# Tuning a minibinder against a hemerythrin-like domain

The starting design was a 94-residue helical minibinder that lay along a hemerythrin-like domain-containing protein from Actinomycetota, mainly through its first helix. All structures and outcomes here were computed, and none came from a binding experiment.

Target: MKRSAALASLSRDHHQALAVAQRLRRATGKTAAGAREAFLTYWSEHGSLHFRLEEEILLPGYAAHGDAHHPVVLAVLGDHVEIRRLADGLAGGGATPSIDALHELGGRLAAHVRLEERELFPIIEAAVPAPELTALAERLERAEDAV

Starting design: DEEEERRRRYEKYLKFRAFMRLFRKFAKFLSRLLRKNPDSLSAIELIKYFRKFFEQFTKNGGDVDGFSEEFRRYFKDYYDDDDDDDDDFDDDDQ

Predicted structure:
């Protein structure tokens, strides 16, 4: 099934997340500080807002129509907690972070994006009628533009 | 009856949105805990307890007031009532 235009803005945000995840996963001793800074810039400018839009607009909109406690929704929320934990750990650490920590964060971020694209978004698109999905998209864009 | 169905869906939306505010407080609480104690086993335990609470929420029909008090009992040393002041997105009539 073709991806709804309503979720396209979130899918575009995922391209940035995957690019940063790749830098994290490829980090070496020479690139670790740069990978850390790239993630922290991404997180402050895009990533934390992306999580809040999903939590405060997308998922409540889905919950009106679908199973709010779907195992995939639980998995997505678990990832949001874990990635915030890892992001805070990276921000609070030294300028030269552990390579293993960078690789772990990159792997989890990439897997999280795939979970949303492959499983969460199709569930939402199947549960939410098209007019209401369009209205959700408009709310998501307004909230993003208000930042 | 379409009007009743719309009202029920809006009530589901509101209940889940209220639950997501509790989730956001949990996410902020965890971030503060990990800044102070990066290797804390209690942070891992709190994640497990929150997922268990979310599963019980599904079984009990979505009473977020019960979650708020139980949340405080499990996290009382780290819970900060000043974090209740923030709702980052104003509602549309959806």
């Amino acid at each position: 099934m073709k991806r709804s235009a309503a979720l396209a803005s979130l899918s575009r945000d995922h391209h940035q997340a995957l690019a940063v995840a790749q830098r994290l996963r490829r980090a070496t001793g020479k690139t670790a500080a740069g990978a850390r800074e790239a993630f922290l810039t991404y997180w402050s400018e895009h990533g934390s807002l992306h999580f809040r839009l999903e939590e405060e607009i997308l998922l409540p909109g889905y919950a009106a129509h679908g199973d709010a406690h779907h195992p995939v929704v639980l998995a997505v929320l678990g990832d949001h907690v874990e990635i915030r934990r890892l992001a805070d750990g990276l921000a609070g650490g030294g300028a030269t972070p552990s390579i293993d920590a960078l690789h772990e964060l990159g792997g989890r971020l990439a897997a999280h994006v795939r979970l949303e694209e492959r499983e969460l978004f199709p569930i939402i698109e199947a549960a939410v009628p098209a007019p209401e999905l369009t209205a959700l998209a408009e709310r998501l864009e307004r909230a993003e533009d208000a930042v | 009856d379409e009007e009743e169905e719309r009202r029920r869906r809006y009530e589901k939306y509101l209940k889940f949105r209220a639950f997501m505010r509790l989730f956001r407080k949990f996410a902020k609480f965890l971030s503060r805990l990990l800044r102070k104690n990066p290797d804390s086993l209690s942070a891992i335990e709190l994640i497990k307890y929150f997922r268990k609470f979310f599963e019980q929420f599904t079984k009990n029909g979505g009473d977020v007031d019960g979650f708020s008090e139980e949340f405080r009992r499990y996290f009382k040393d780290y819970y900060d009532d000043d974090d209740d002041d923030d709702d980052d997105f104003d509602d549309d009539d959806q």

On the binder's first helix, F16 packed on target L59, P60, A63 and A68, M20 on E55 and L77, and F23 on E55, L77 and V81. The second helix touched target H69 and L74, while near the binder's end D92 formed salt bridges with target R139 and R142. All changes below were to binder residues.

## K12R and A43F

With K12R and A43F, the design ranked worse. K12 had rested on target A64, while A43 had no steady contact. The variant could not be placed reliably, so contacts offered no explanation.

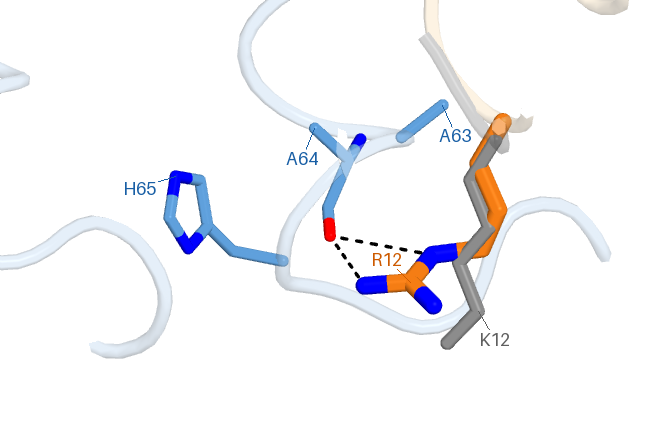
K12R near target A63, A64 and H65, with the old side chain gray, the new one orange and target residues blue. Each close-up shows one of several predicted models, with close polar atoms joined by dashes; the text goes by what most predictions agree on, which may be fewer bonds.

## M20K and D90N

M20K with D90N was predicted to be very damaging, and left the binding position uncertain. M20 had packed on target E55 and L77, whereas D90 had no steady partner. A charged lysine may have suited the leucine poorly.

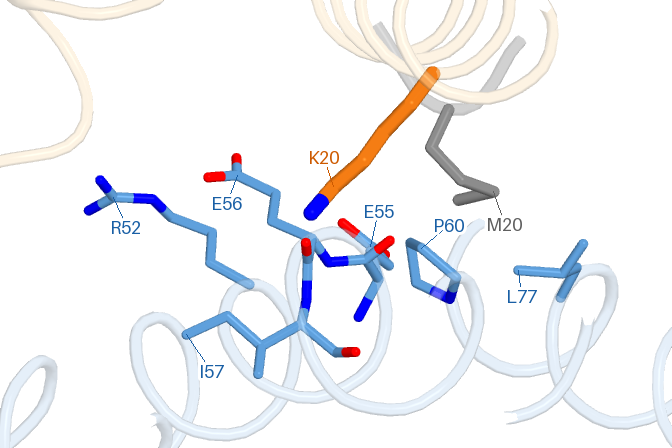
M20K, overlaid on the earlier pose, near target E55, E56 and L77.

## F23I and T58S

The predicted effect of F23I and T58S was negative. F23 had covered target E55, L77 and V81, and T58 had touched H69. Both side chains shrank, possibly giving up packing, but no dependable pose emerged.

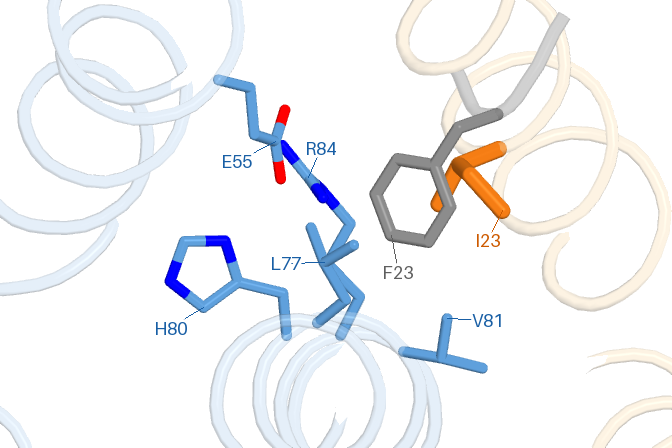
F23I beside target E55, L77 and V81.

## F23L and S31N

F23L plus S31N ranked worse, again without a clear placement. Leucine kept position 23 hydrophobic but lacked the broad ring, and S31N replaced a serine that had hydrogen-bonded to target D88. Either could have mattered.

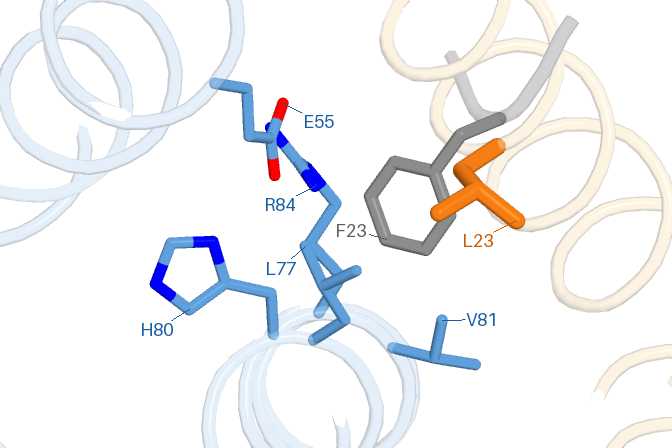
F23L near target L77, H80 and V81.

## F23E and A27V

The design carrying F23E and A27V was predicted to bind more weakly, and its pose was unresolved. A27 had only grazed target R84. Glutamate at 23 plausibly clashed in character with the hydrophobic L77 and V81 and the acidic E55 there.

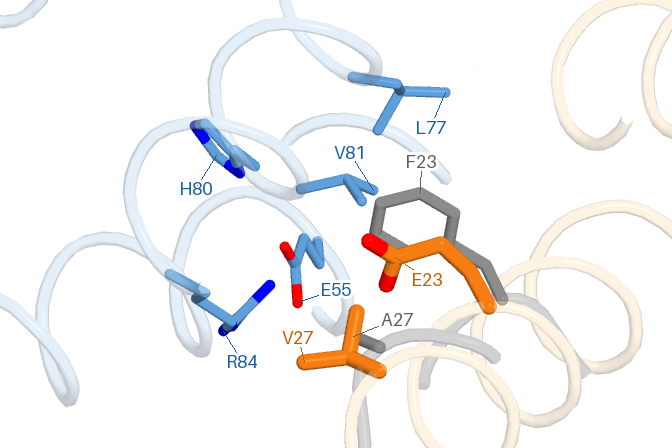
F23E and A27V near target E55, L77, V81 and R84.

## A27I and F54S

A27I and F54S were predicted to be tolerated, leaving the ranking about level. I27 packed on target V81 and R84, while S54 gave up the phenylalanine's packing on H69 and only brushed L74. Gain and loss may have cancelled. The start remained the working design.

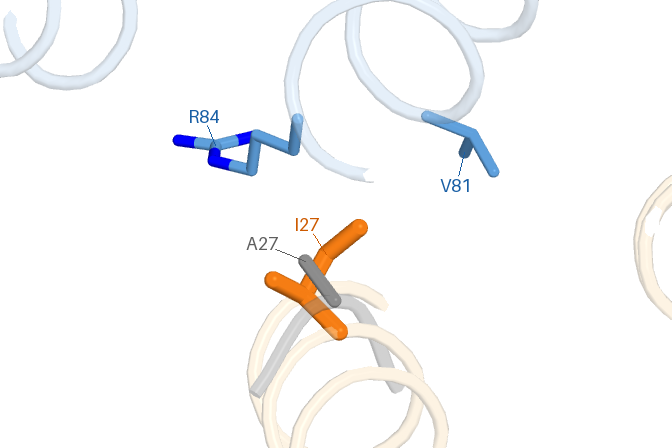
A27I beside target V81 and R84.

## K15L and A43F

K15L together with A43F ranked better and became the working design. Position 15 had no steady target contact before or after. F43, unlike the alanine, reached target G78, D79, E82 and R108, and binder R51 picked up L74, although the S31 hydrogen bond disappeared.

The ring may have helped by covering more surface. However, A43F had ranked worse alongside K12R, so it could not be credited alone.

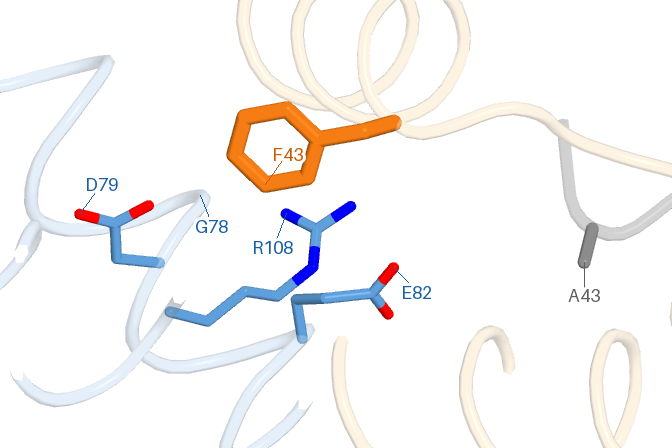
A43F near target G78, D79, E82 and R108, with the old binder overlaid on the new pose.

## R17H and D88N

R17H and D88N were predicted to be strongly harmful. Histidine kept the arginine's packing on target P60, and N88 lost only a faint touch on target R52. Binder F43, L46 and F89 also shed contacts, but the size of the drop was not well explained.

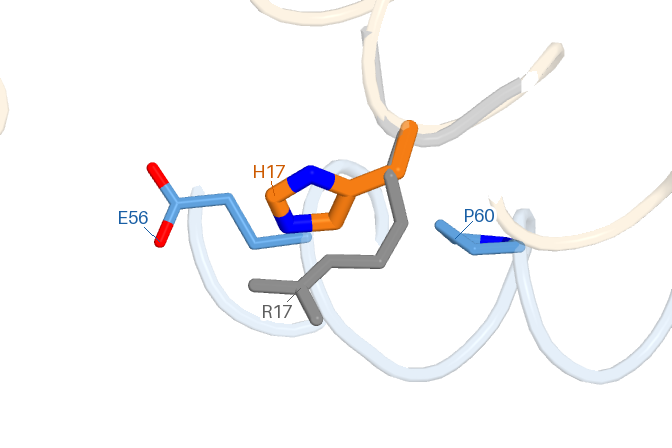
R17H near target E56 and P60.

## R51L and D92N

For R51L with D92N, the predicted effect was negative. L51 kept target L74 and added L77, but neutral N92 lost the salt bridge to target R142. That loss, or binder L46 and F50 leaving V81 and L77, may have outweighed the new packing.

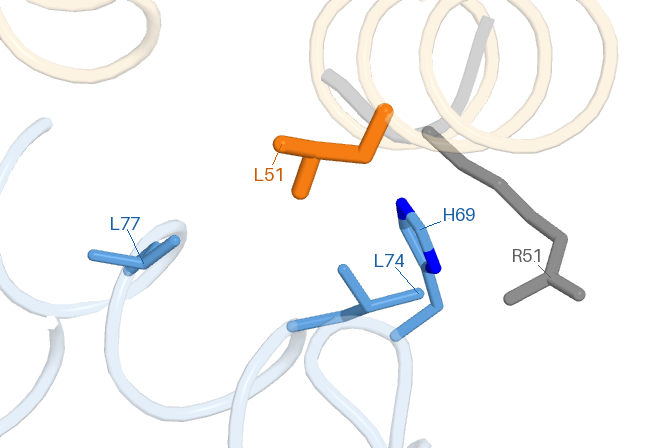
R51L among target H69, L74 and L77.

## R9E and L30I

R9E and L30I ranked far worse. R9 had packed on target A64 and H65, and glutamate kept only H65. Position 30 made no steady contact either way. Reversing the charge on an acid-rich target was a plausible cause, though not an isolated one.

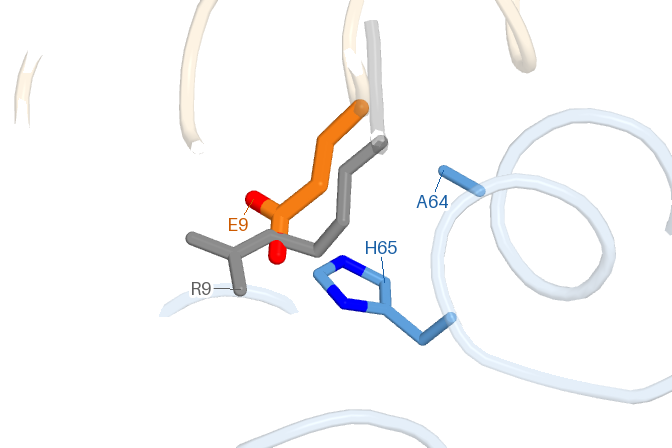
R9E beside target A64 and H65.

## A18L and R51V

The design with A18L and R51V was predicted to bind much more tightly and took over as the working design. Position 18 remained without a steady target contact. V51 packed on target H69 as well as the arginine's old partner, L74.

The pose also shifted. Binder F19 met H69, I44 met L74, and F43 gained V81 while leaving G78 and D79. A compact valine may have let the helices settle differently, or L18 may have acted within the binder's fold.

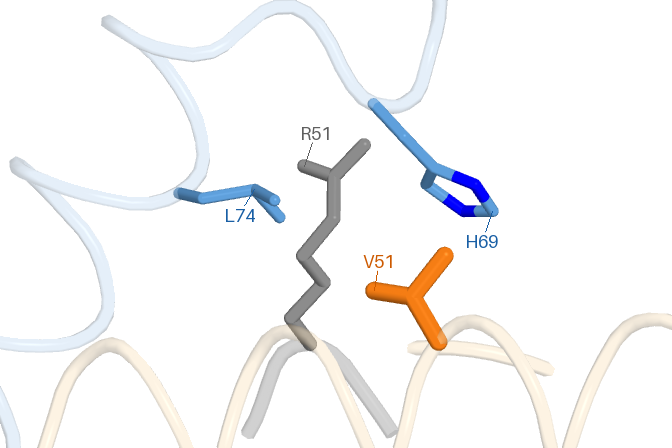
R51V beside target H69 and L74.

## F23L and L34Y

F23L combined with L34Y was predicted to be harmful. L23 held target L77 but no longer reached V81, and Y34 traded the leucine's packing on R85 for a glancing touch on E82. Thinner packing probably outweighed a new salt bridge from binder R24 to target E55.

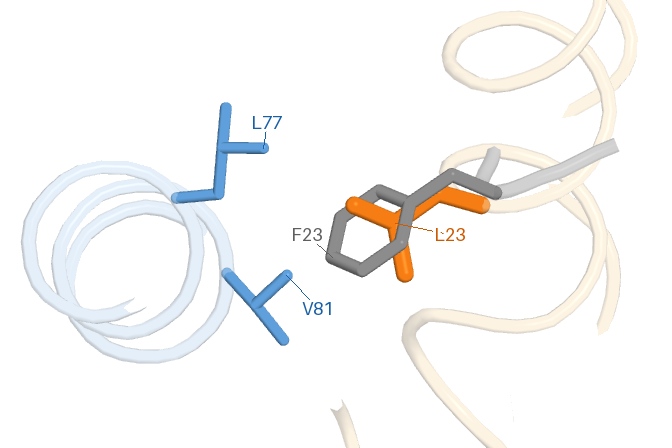
F23L next to target L77 and V81.

## Y13N and E55Y

Y13N and E55Y had a strongly negative predicted effect. N13 still packed on target P60 and added a hydrogen bond to its backbone, while binder Y55 turned a faint touch on target H69 into packing. However, binder F19 lost H69 and I44 lost L74, so the local gains may have come at their expense.

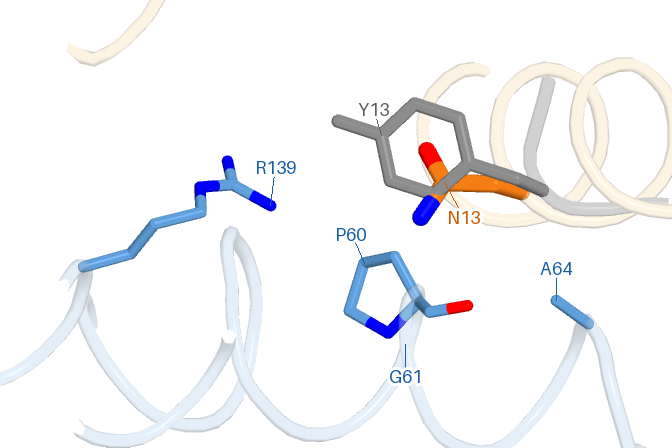
Y13N near target P60, G61, A64 and R139.

## F23S and F43H

With F23S and F43H, the design ranked far worse and had no trustworthy pose. F23 had packed on target L77 and V81, and F43 on V81 and E82. More polar replacements probably stripped hydrophobic cover from V81.

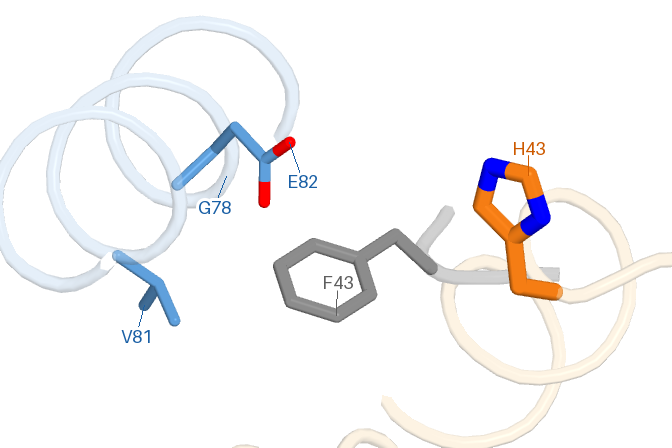
F43H, overlaid on the earlier pose, near target G78, V81 and E82.

## L34Y and I47F

L34Y and I47F were predicted to weaken binding greatly. Each ring kept its predecessor's partner, target R85 and L74 respectively. Binder F19 again lost H69 and I44 lost L74, suggesting that the extra bulk disturbed neighboring packing.

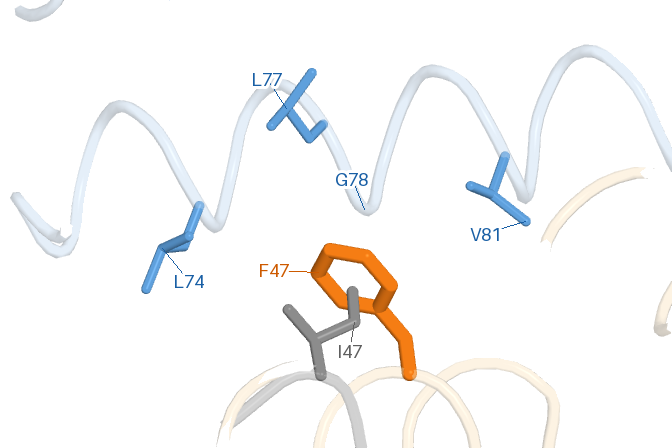
I47F near target L74, L77, G78 and V81.

## M20H and I47S

M20H plus I47S was predicted to be highly damaging. H20 hydrogen-bonded to target E55 but lost the methionine's contact with L77, and S47 let go of L74. The polar bond apparently could not replace the hydrophobic packing.

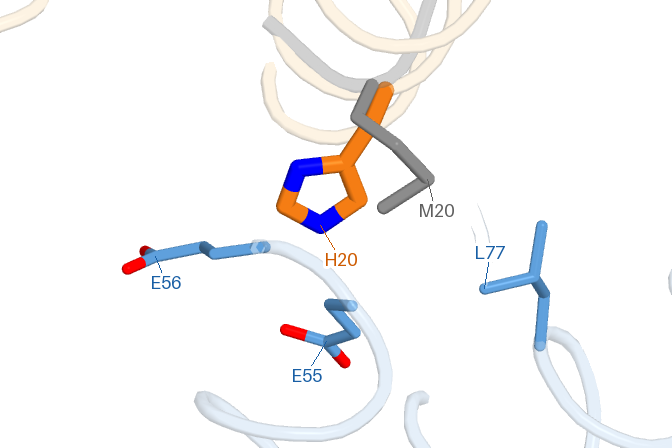
M20H beside target E55, E56 and L77.

## F16W and R24K

F16W and R24K ranked worse. Tryptophan gained target V73 and a hydrogen bond to the E55 backbone but lost A63, and binder R17 left P60. K24 dropped the arginine's slight touch on target E56. The larger ring may have fitted less neatly.

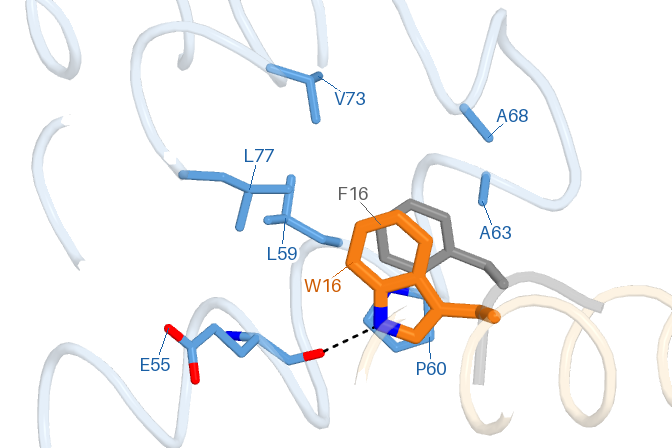
F16W among target E55, L59, P60, A63, A68 and V73.

## R9V and M20K

The design with R9V and M20K was predicted to bind far more weakly. V9 kept target H65 but lost the salt bridge R9 had made with E132. K20 formed its own with target E56 while abandoning L77, echoing the packing lost with histidine there.

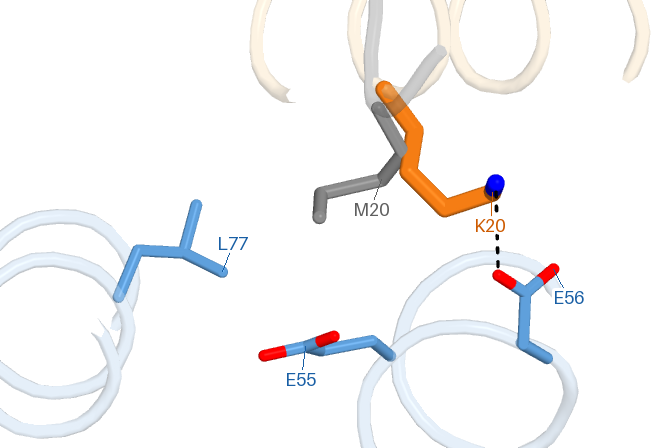
M20K near target E55, E56 and L77.

## The final design

The best design overall carried K15L, A18L, A43F and R51V. It ranked far better than the start and had a confidently predicted interface.

Final design: DEEEERRRRYEKYLLFRLFMRLFRKFAKFLSRLLRKNPDSLSFIELIKYFVKFFEQFTKNGGDVDGFSEEFRRYFKDYYDDDDDDDDDFDDDDQ

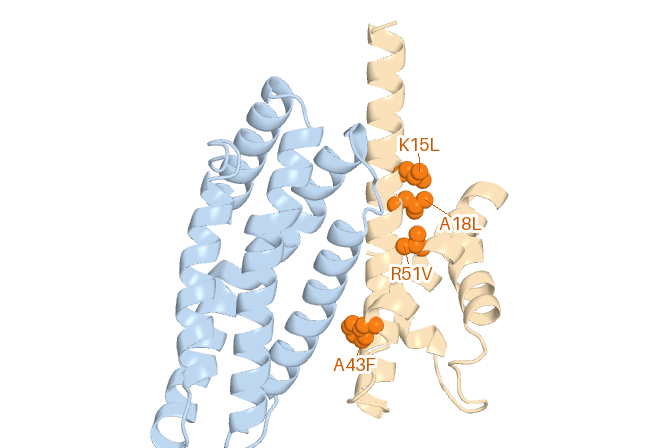
The final complex, with the target pale blue, the binder pale orange and side chains that differ from the start as orange spheres.

## What this target wants

The predictions favored hydrophobic packing from the binder's first two helices, although paired changes left each position's role an inference. On the first, that meant a phenylalanine at 16 over target L59, P60, A63 and A68, methionine at 20 reaching L77, and phenylalanine at 23 spanning L77 and V81. Aromatic Y13 and F19 covered target P60 and H69, L34 lay on R85, and positively charged R9 paired with E132.

On the second helix, the predictions favored F43 over target V81 and E82, with branched aliphatic I44, I47 and V51 around L74. Leucines at 15 and 18 accompanied the gains without steady target contacts.

The predictions argued against polar residues at binder positions 20, 23 and 47, any shrinking of F23, removing the charge of R9, and larger rings at 16, 34 or 47. New hydrogen bonds and salt bridges did not rescue designs that gave up packing on target L74, L77 or V81.